# Nanobody variants against a DUF1090 domain-containing protein

Target, a DUF1090 domain-containing protein from Novacetimonas cocois: MKIRAPFFCLAYLTITCSAIARAEDRFPDDVAVFVHDADICRYLSGEWDSSLPERRKDALTKEIGKKCGDIYERQKRIEEKYSKNQDVMMKLKSYDF

Starting nanobody (both chains numbered sequentially): QVQLVESGGGLVQPGGSLRLSCAASRSISGINAMGWYRQAPGKERESVASHGIGGATNYADSVKGRFTISRDNAKNTVYLQMNSLKPEDTAVYYCTTRDFRTGEESWGQGTQVTVSS

Modelled complex:
């Protein structure tokens, strides 16, 4: 009831509630899922380096391939669907897939 | 296997600029990473710059602010703009790719960059 997570959020963690409220400028659910996955893919790609031990390079390449194999095609579908949404298109252009 | 051909190397005075190009024999868009590495005489090869999927870029500390990696997927080409060159930048520069879907890695034969007065 009132003393559970909702009360705790409202009374104690205004920064958390403010972050949630600011996140209400966030994108449609399918765009949000894509952005989450795209961020992971960009992060994993940034961790890869040819100077890494071979076993580490192979493991990272496998993870990137598994998580990101269709990311380019997904980006194109989202861009087509939201082509008139300037906020979505600006966010999608931040990824160079 | 992707074939990579580097160009744009040469002799330049300290403080000068060069732009290296790396042309790929097939598409480098999608799930490919591109990178530049260099090897100076008597030293181990080191990563200089990389352009991952999704716009991720990485630079060696020694070149940050001076070098810029970019790619033009329509031309299947990656570039390394090198500004404010120093004698320490003298090396053979290699272009590489990694196809993250297949694990294929390819290297060019290298292009010499010499920074000397």
């Amino acid at each position: 009831m009132k003393i559970r997570a909702p009360f705790f959020c409202l009374a104690y963690l205004t920064i958390t509630c403010s972050a949630i409220a600011r996140a209400e400028d966030r994108f449609p659910d399918d765009v949000a899922v894509f952005v989450h996955d795209a961020d992971i893919c960009r992060y994993l790609s940034g961790e890869w380096d040819s100077s890494l031990p071979e076993r580490r390079k192979d493991a990272l390449t496998k993870e990137i391939g598994k998580k990101c194999g269709d990311i380019y095609e997904r980006q194109k579908r989202i861009e087509e669907k939201y082509s008139k949404n300037q906020d979505v298109m600006m966010k999608l252009k931040s990824y160079d897939f | 296997q992707v074939q990579l051909v580097e160009s744009g190397g040469g002799l330049v005075q300290p403080g000068g600029s060069l732009r290296l190009s790396c042309a790929a024999s097939r598409s480098i868009s999608g799930i490919n990473a591109m990178g530049w590495y260099r090897q100076a005489p008597g030293k181990e090869r080191e990563s200089v710059a990389s352009h991952g999927i999704g716009g991720a870029t990485n630079y060696a500390d020694s070149v940050k602010g001076r070098f810029t990696i970019s790619r033009d997927n329509a031309k299947n080409t990656v570039y390394l703009q090198m500004n404010s060159l120093k004698p320490e930048d003298t090396a053979v520069y290699y272009c590489t790719t990694r196809d993250f879907r297949t694990g294929e890695e390819s290297w060019g034969q290298g292009t010499q960059v010499t920074v000397s007065s």

All structures and binding outcomes here were predicted, and none came from an experiment.

## 1. I31L and F100Y

The first variant changed the nanobody's I31, in CDR1, which packed against the target's C68, and F100, in CDR3, which lay against the target's W48, T61 and I64. The result was a predicted loss, so the starting design was kept. The complex could not be modelled reliably. Tyrosine's hydroxyl may have suited that largely nonpolar patch poorly, but the changes were not tested separately.

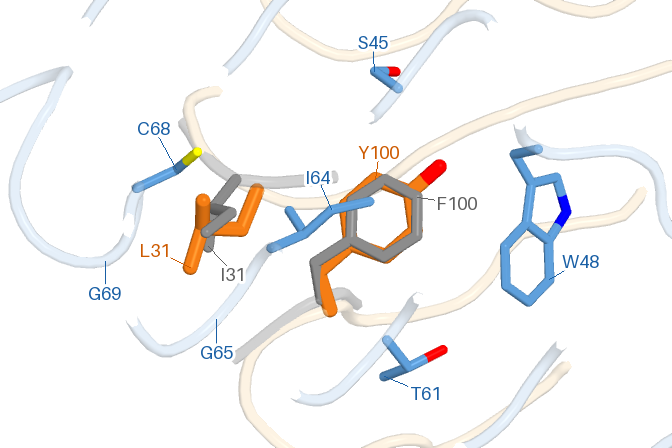
F100Y and I31L near the target's W48, T61, I64 and C68, with old side chains in gray, new ones in orange and target residues in blue. Throughout, dashed lines are the polar contacts of just the one model drawn; the text follows the consensus of the predictions, so the two can differ.

## 2. I53V and R98I

I53, in CDR2, packed on the target's C41, C68 and F97, and its backbone hydrogen-bonded to S45. R98, in CDR3, rested on the target's W48 and hydrogen-bonded to T61, but sat near the likewise positive K57. Together the changes gave a predicted gain, and this became the best design so far.

V53 kept the backbone bond and packed on the target's S45 and F97, while I98 kept the W48 contact. The nanobody's R101 gained a salt bridge to the target's E73, and its E105 gained contacts with W48 and S50. Hydrogen bonds from the nanobody's Y37 to the S50 side chain and from its G54 to R42 disappeared. Relief of repulsion near K57 was a plausible benefit, though neither change was isolated.

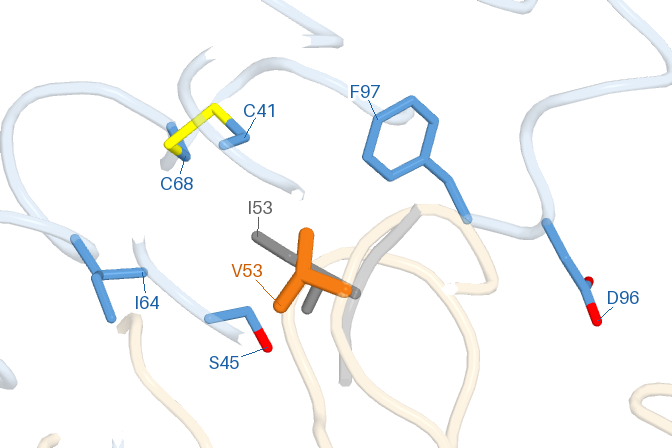
I53V beside the target's C41, S45, C68 and F97.

## 3. F100L and E105Q

In CDR3, F100 covered the target's W48, T61 and I64. E105 packed on the target's W48, hydrogen-bonded to S50 and formed a salt bridge with K57. The predicted effect was strongly negative, and no trustworthy binding arrangement emerged. Leucine offers less surface than phenylalanine, and neutral glutamine cannot form a salt bridge, so either could have contributed.

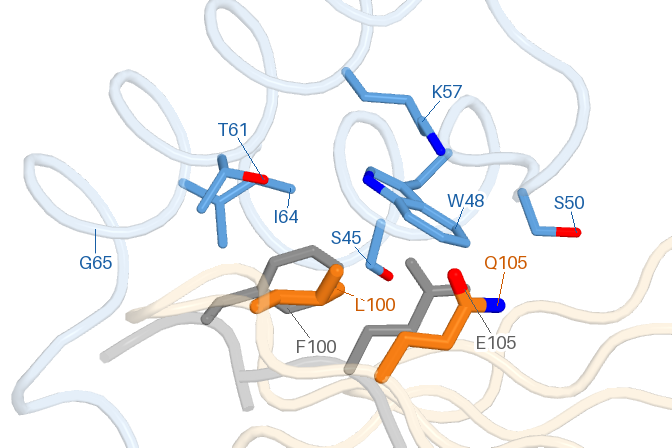
F100L and E105Q near the target's W48, S50, K57, T61 and I64.

## 4. H51S and G54T

Both CDR2 residues hydrogen-bonded to the target's D96, with G54 doing so backbone to backbone. A large predicted loss followed, with the nanobody's placement left uncertain. Serine may have been too short to reach D96, and branched threonine may have disturbed a backbone shape that glycine allowed.

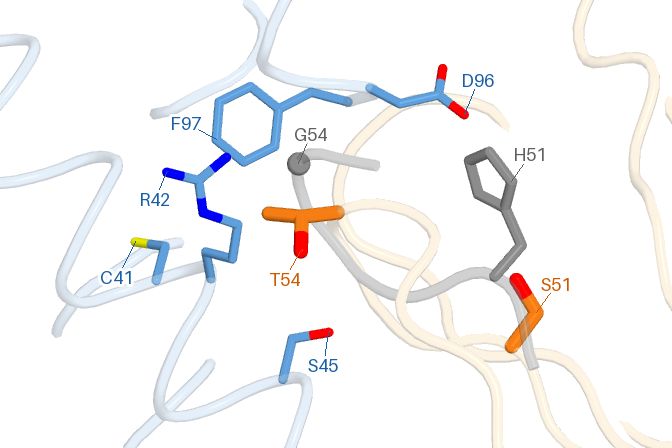
G54T and H51S near the target's R42, S45, D96 and F97.

## 5. I31L, V53I and F100Y

The nanobody's I31 touched the target's C68 and G69, V53 met S45 and F97, and F100 sat on W48, T61 and I64. This combination produced a large predicted loss and no dependable model of the complex. V53I merely restored the starting residue, so suspicion fell on the pair shared with variant 1, I31L and F100Y.

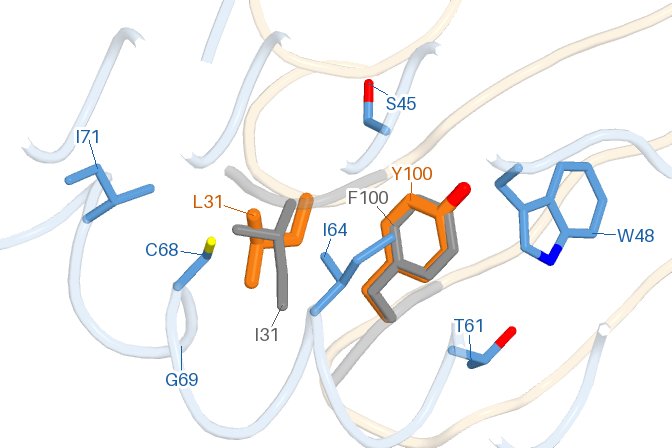
F100Y and I31L beside the target's W48, T61, I64, C68 and G69.

## 6. H51Y, G54H and E105G

The nanobody's H51 and G54 were bonded to the target's D96, while E105 engaged W48, S50 and K57. The predicted effect was sharply negative. With no reliable structure to inspect, a possible explanation was that larger rings crowded CDR2 while glycine removed the charge facing the target's K57.

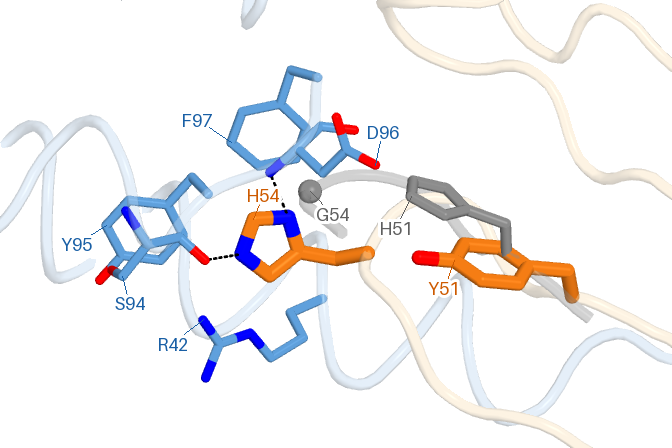
G54H and H51Y near the target's R42, Y95, D96 and F97.

## 7. V53L, G54N and E105R

In the nanobody, V53 packed on the target's S45 and F97, G54 paired with the D96 backbone, and E105 formed the salt bridge to K57. The variant suffered a large predicted loss and could not be placed with confidence. Arginine would bring positive charge back toward the target's K57, although the CDR2 changes could also have been responsible.

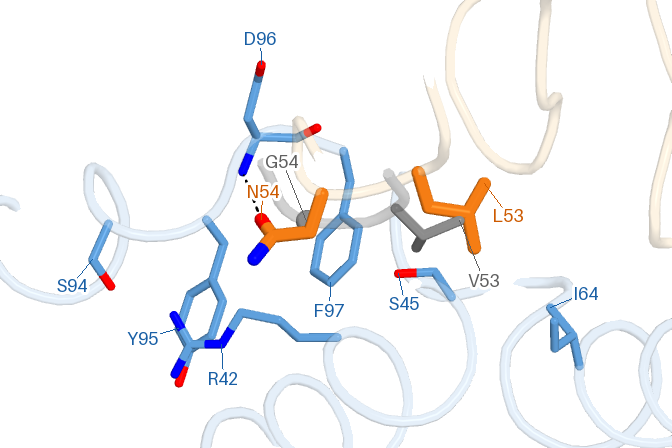
G54N and V53L near the target's R42, S45, D96 and F97.

## 8. S29D and I98L

S29, in CDR1, only grazed the target's F97, and I98, in CDR3, packed on W48. The outcome was a large predicted loss.

D29 lay against the target's Y72, and L98 still reached W48. The nanobody's Y37 traded a hydrogen bond to the target's D49 for one to S50, and its A56 gained packing on S45. Meanwhile its R71 lost a bond to the D96 backbone, and its E105 stopped packing on W48. The interface may have shifted unfavorably, but these contacts did not clearly explain so large a drop.

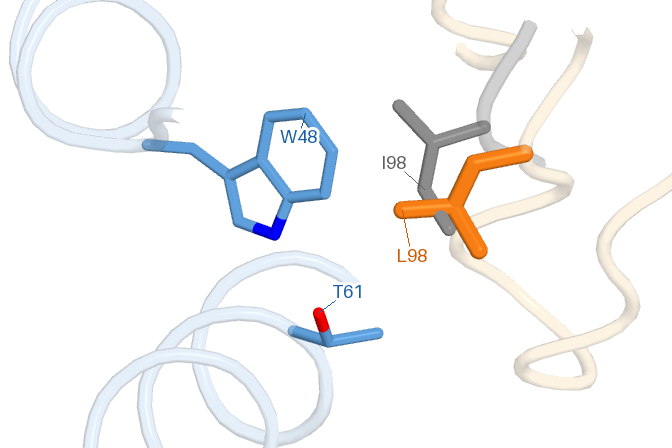
I98L beside the target's W48 and T61.

## 9. H51K, G54K and F100W

The nanobody's H51 and G54 held the target's D96, and F100 occupied the surface formed by W48, T61 and I64. The predicted effect was strongly negative, with no credible bound structure. Lysines might seem suited to an aspartate, but they could have disrupted the close backbone pairing, and tryptophan may have been too bulky.

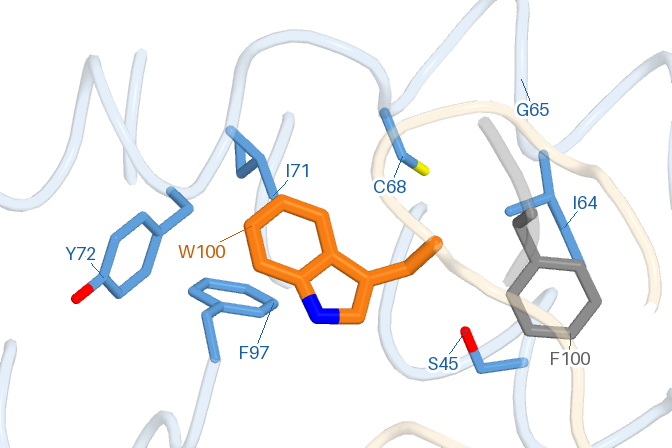
F100W among the target's S45, I64, G65 and C68.

## 10. S29I and G103L

Both nanobody residues were peripheral: S29 brushed the target's F97, and G103, in CDR3, brushed T61. Enlarging them brought a large predicted loss.

I29 packed on the target's Y72 and L103 on T61, but the nanobody's E105 again lost its packing on W48. Replacing glycine may have reshaped CDR3, though the contacts left the size of the loss unexplained.

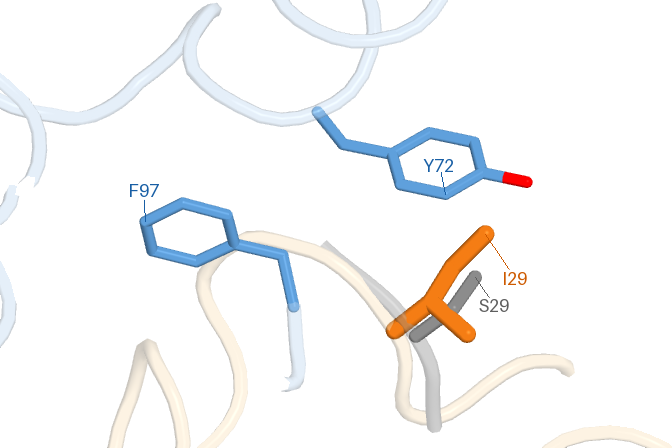
S29I near the target's Y72 and F97.

## 11. G52D and G55P

These CDR2 glycines made only faint contact, G52 with the target's S45 and G55 with R42 and D96. A large predicted loss resulted, and the binding mode was unresolved. Glycines can matter for loop shape even when they touch little. Rigid proline or an added aspartate may have displaced the neighboring V53 and G54.

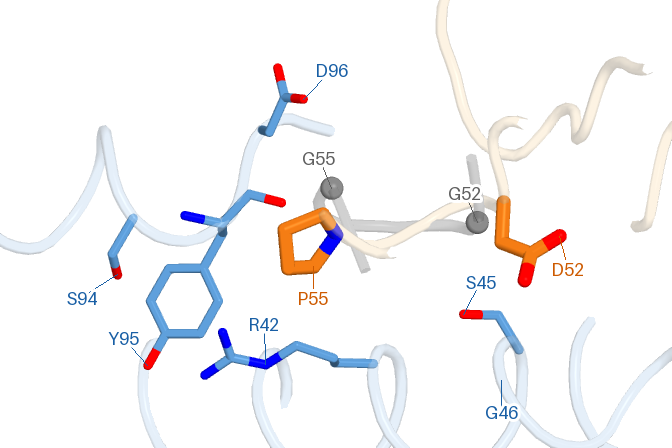
G55P and G52D near the target's R42, S45, G46 and D96.

## 12. G54N and F100Y

The nanobody's G54 bonded to the backbone of the target's D96, and F100 packed on W48, T61 and I64. Here the predicted effect was heavily negative, and the model found no convincing fit. Tyrosine had now accompanied a loss without I31L, which strengthened the case against it, although G54N had also appeared in a losing variant.

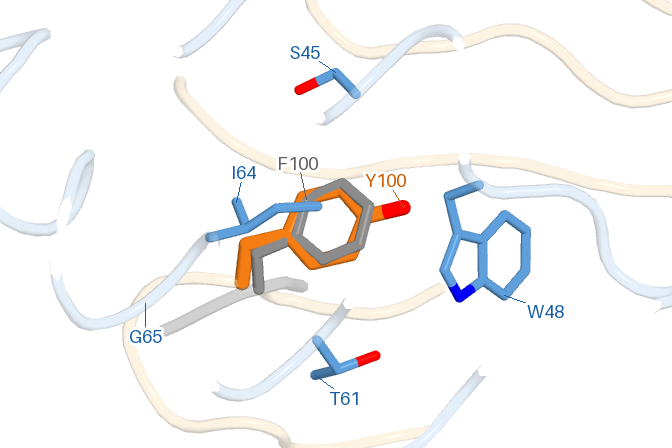
F100Y beside the target's W48, T61 and I64.

## 13. I98Y and F100L

In CDR3, both I98 and F100 leaned on the target's W48, with F100 also reaching T61 and I64. Moving the aromatic ring from position 100 to 98 caused a large predicted loss. No reliable complex was obtained, suggesting that a ring at 98 could not stand in for the phenylalanine.

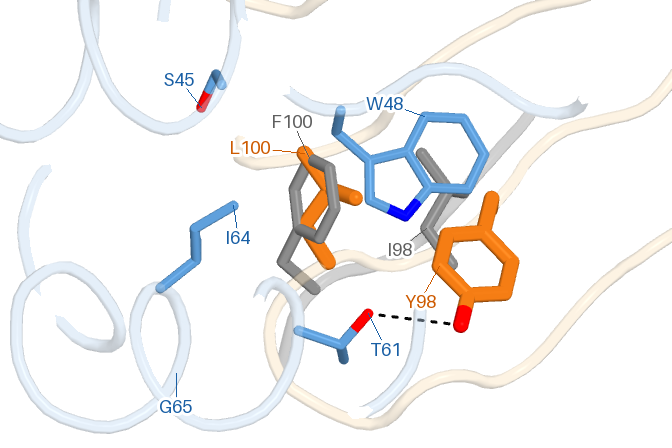
F100L and I98Y near the target's W48, T61 and I64.

## 14. V53H, A56V and F100W

In CDR2, V53 contacted the target's S45 and F97, and A56 packed on R42. F100 lay on the target's W48, T61 and I64. The three changes amounted to a large predicted loss, leaving the nanobody's position in doubt. Each added bulk at an existing contact, so crowding was a reasonable guess.

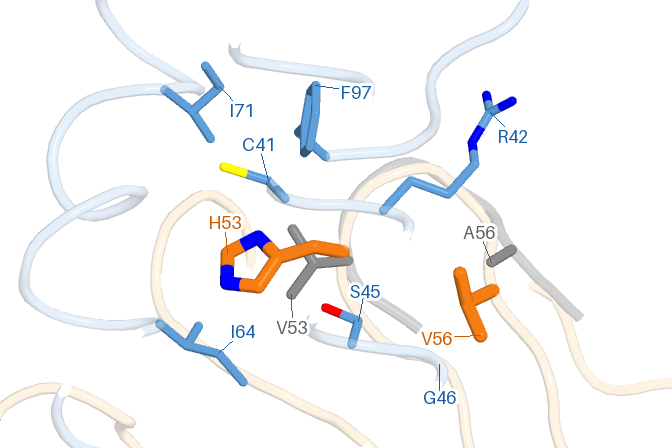
V53H and A56V near the target's C41, R42, S45 and F97.

## 15. H51Y, A56E and F100W

The nanobody's H51 bonded to the target's D96, A56 touched R42, and F100 packed on W48, T61 and I64. The predicted effect was steeply negative. Glutamate could in principle pair with the target's R42, but no dependable structure showed this, and the two larger rings may have masked any benefit.

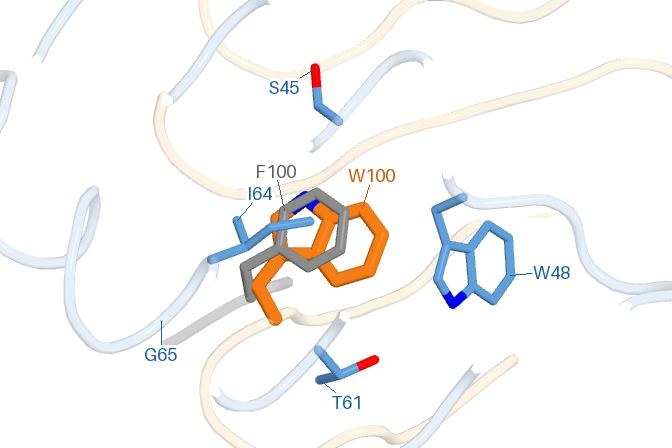
F100W near the target's W48, T61 and I64.

## 16. I31V, G54Q and F100M

The nanobody's I31 rested on the target's C68 and G69, G54 paired with D96, and F100 covered W48, T61 and I64. A large predicted loss ensued, without a well-defined complex. Flexible methionine may have replaced a flat ring poorly, but the variant also shortened residue 31 and gave up the glycine at 54.

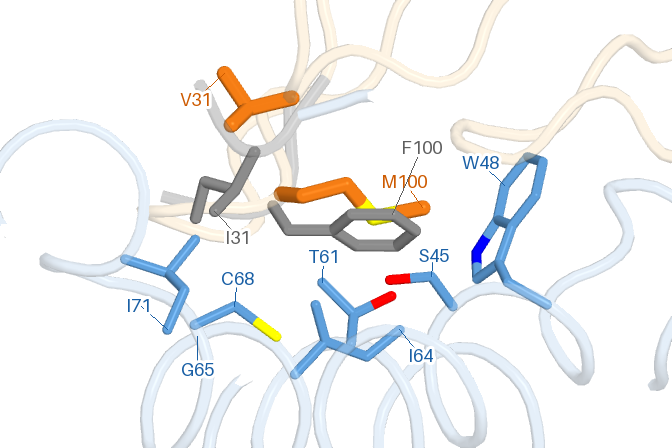
F100M and I31V near the target's W48, T61, I64 and C68.

## 17. I31L, V53I and T96N

The nanobody's I31 packed on the target's C68 and G69, and V53 on S45 and F97. Its T96, in CDR3, had no consistent target contact. The predicted effect was positive, and this variant became the best design so far.

L31 kept the same partners. I53 retained its backbone bond to the target's S45 and extended its packing to C41 and C68, while N96 lightly touched W48 and S50. The nanobody's Y37 gained packing on the target's D49, F100 on S45 and W107 on S50, although its R101 lost the salt bridge to E73.

Fuller packing probably helped, but no single change could be credited. Variant 5 had also carried I31L and V53I, so the contrast pointed to harm from F100Y, help from T96N, or both.

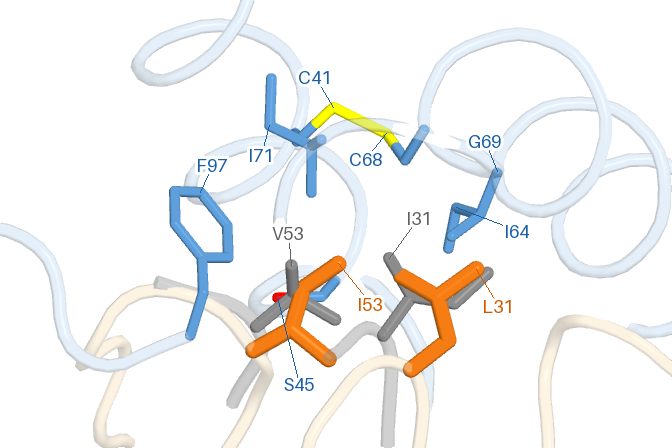
V53I and I31L beside the target's C41, S45, C68, G69 and F97.

## 18. L31Y, I98L and G103T

The nanobody's L31 lay on the target's C68 and G69, I98 packed on W48, and G103 just reached T61. These changes led to a large predicted loss.

Y31 kept those contacts, added the target's Y72, and hydrogen-bonded to E73 and the G69 backbone. L98 packed on the target's W48 and T61, and T103 remained marginal. The added contacts gave no explanation for the loss. As in variants 8 and 10, however, the nanobody's E105 no longer packed on W48, hinting at an unfavorable CDR3 shift.

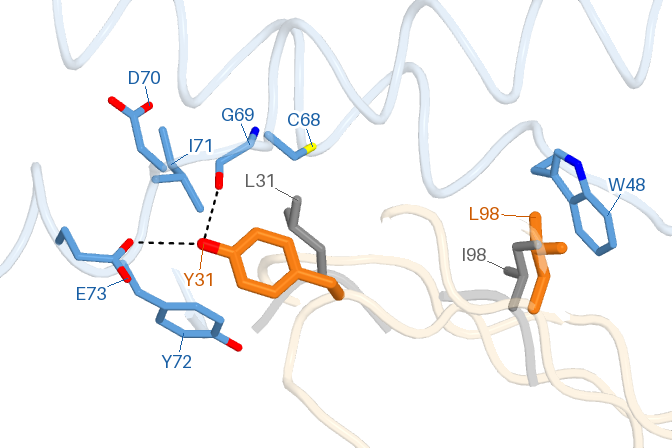
L31Y and I98L near the target's W48, C68, G69, Y72 and E73.

## 19. I98R, F100L and E105Q

In CDR3, I98 touched the target's W48, F100 packed on S45, W48, T61 and I64, and E105 engaged W48, S50 and K57. The predicted effect was strongly negative, and no reliable binding geometry remained. The variant repeated the changes of variant 3 and restored a positive residue near the target's K57, so reduced packing and poorer charge matching were both plausible causes.

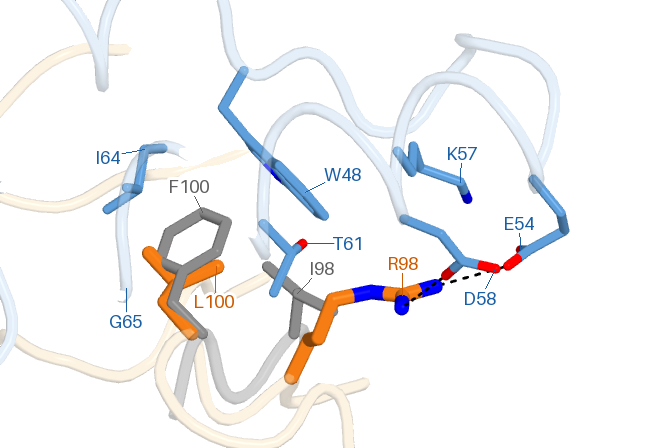
F100L and I98R near the target's W48, K57, T61 and I64.

## What the predictions favor

The best design overall was variant 17: QVQLVESGGGLVQPGGSLRLSCAASRSISGLNAMGWYRQAPGKERESVASHGIGGATNYADSVKGRFTISRDNAKNTVYLQMNSLKPEDTAVYYCNTIDFRTGEESWGQGTQVTVSS

It differed from the start by I31L, T96N and R98I, since position 53 had returned to isoleucine. Its predicted gain over the start was large, although the modelled interface was only moderately certain.

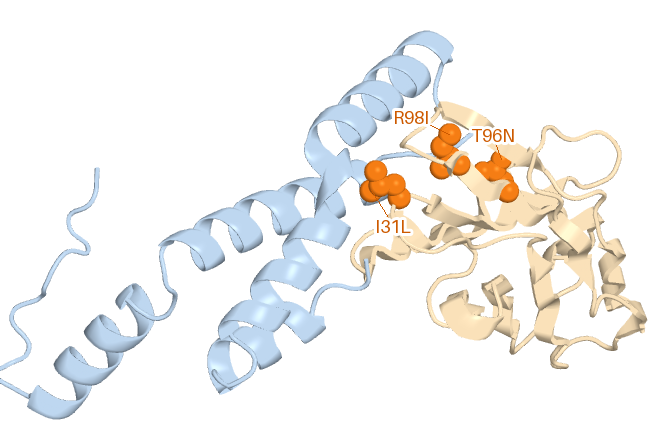
The final complex, with the target in pale blue, the nanobody in pale orange and side chains that differ from the start as orange spheres.

The predictions favored nonpolar side chains against the target's helices and its loop residue W48. The nanobody's L31 covered C68 and G69, I53 packed on C41, S45, C68 and F97, I98 met W48, and F100 spanned S45, W48, T61 and I64. Every variant with tyrosine, tryptophan, leucine or methionine at 100 gave a predicted loss, though always alongside other changes.

Around this core, the predictions favored a negative E105 opposite the target's K57 and a compact CDR2, with G54 bonded to the target's D96 backbone, a small A56 against R42, and N58 bonded to the G46 backbone. The nanobody's framework also contributed, with Y37, S47 and W107 meeting the target's D49 and S50 loop.

With the caveat that no change was tested alone, the predictions argued against replacing the nanobody's F100, H51, E105 or CDR2 glycines, and against positive charge near the target's K57. They also disfavored leucine at 98 and larger residues at 29 or 103, which accompanied predicted losses even when new contacts formed.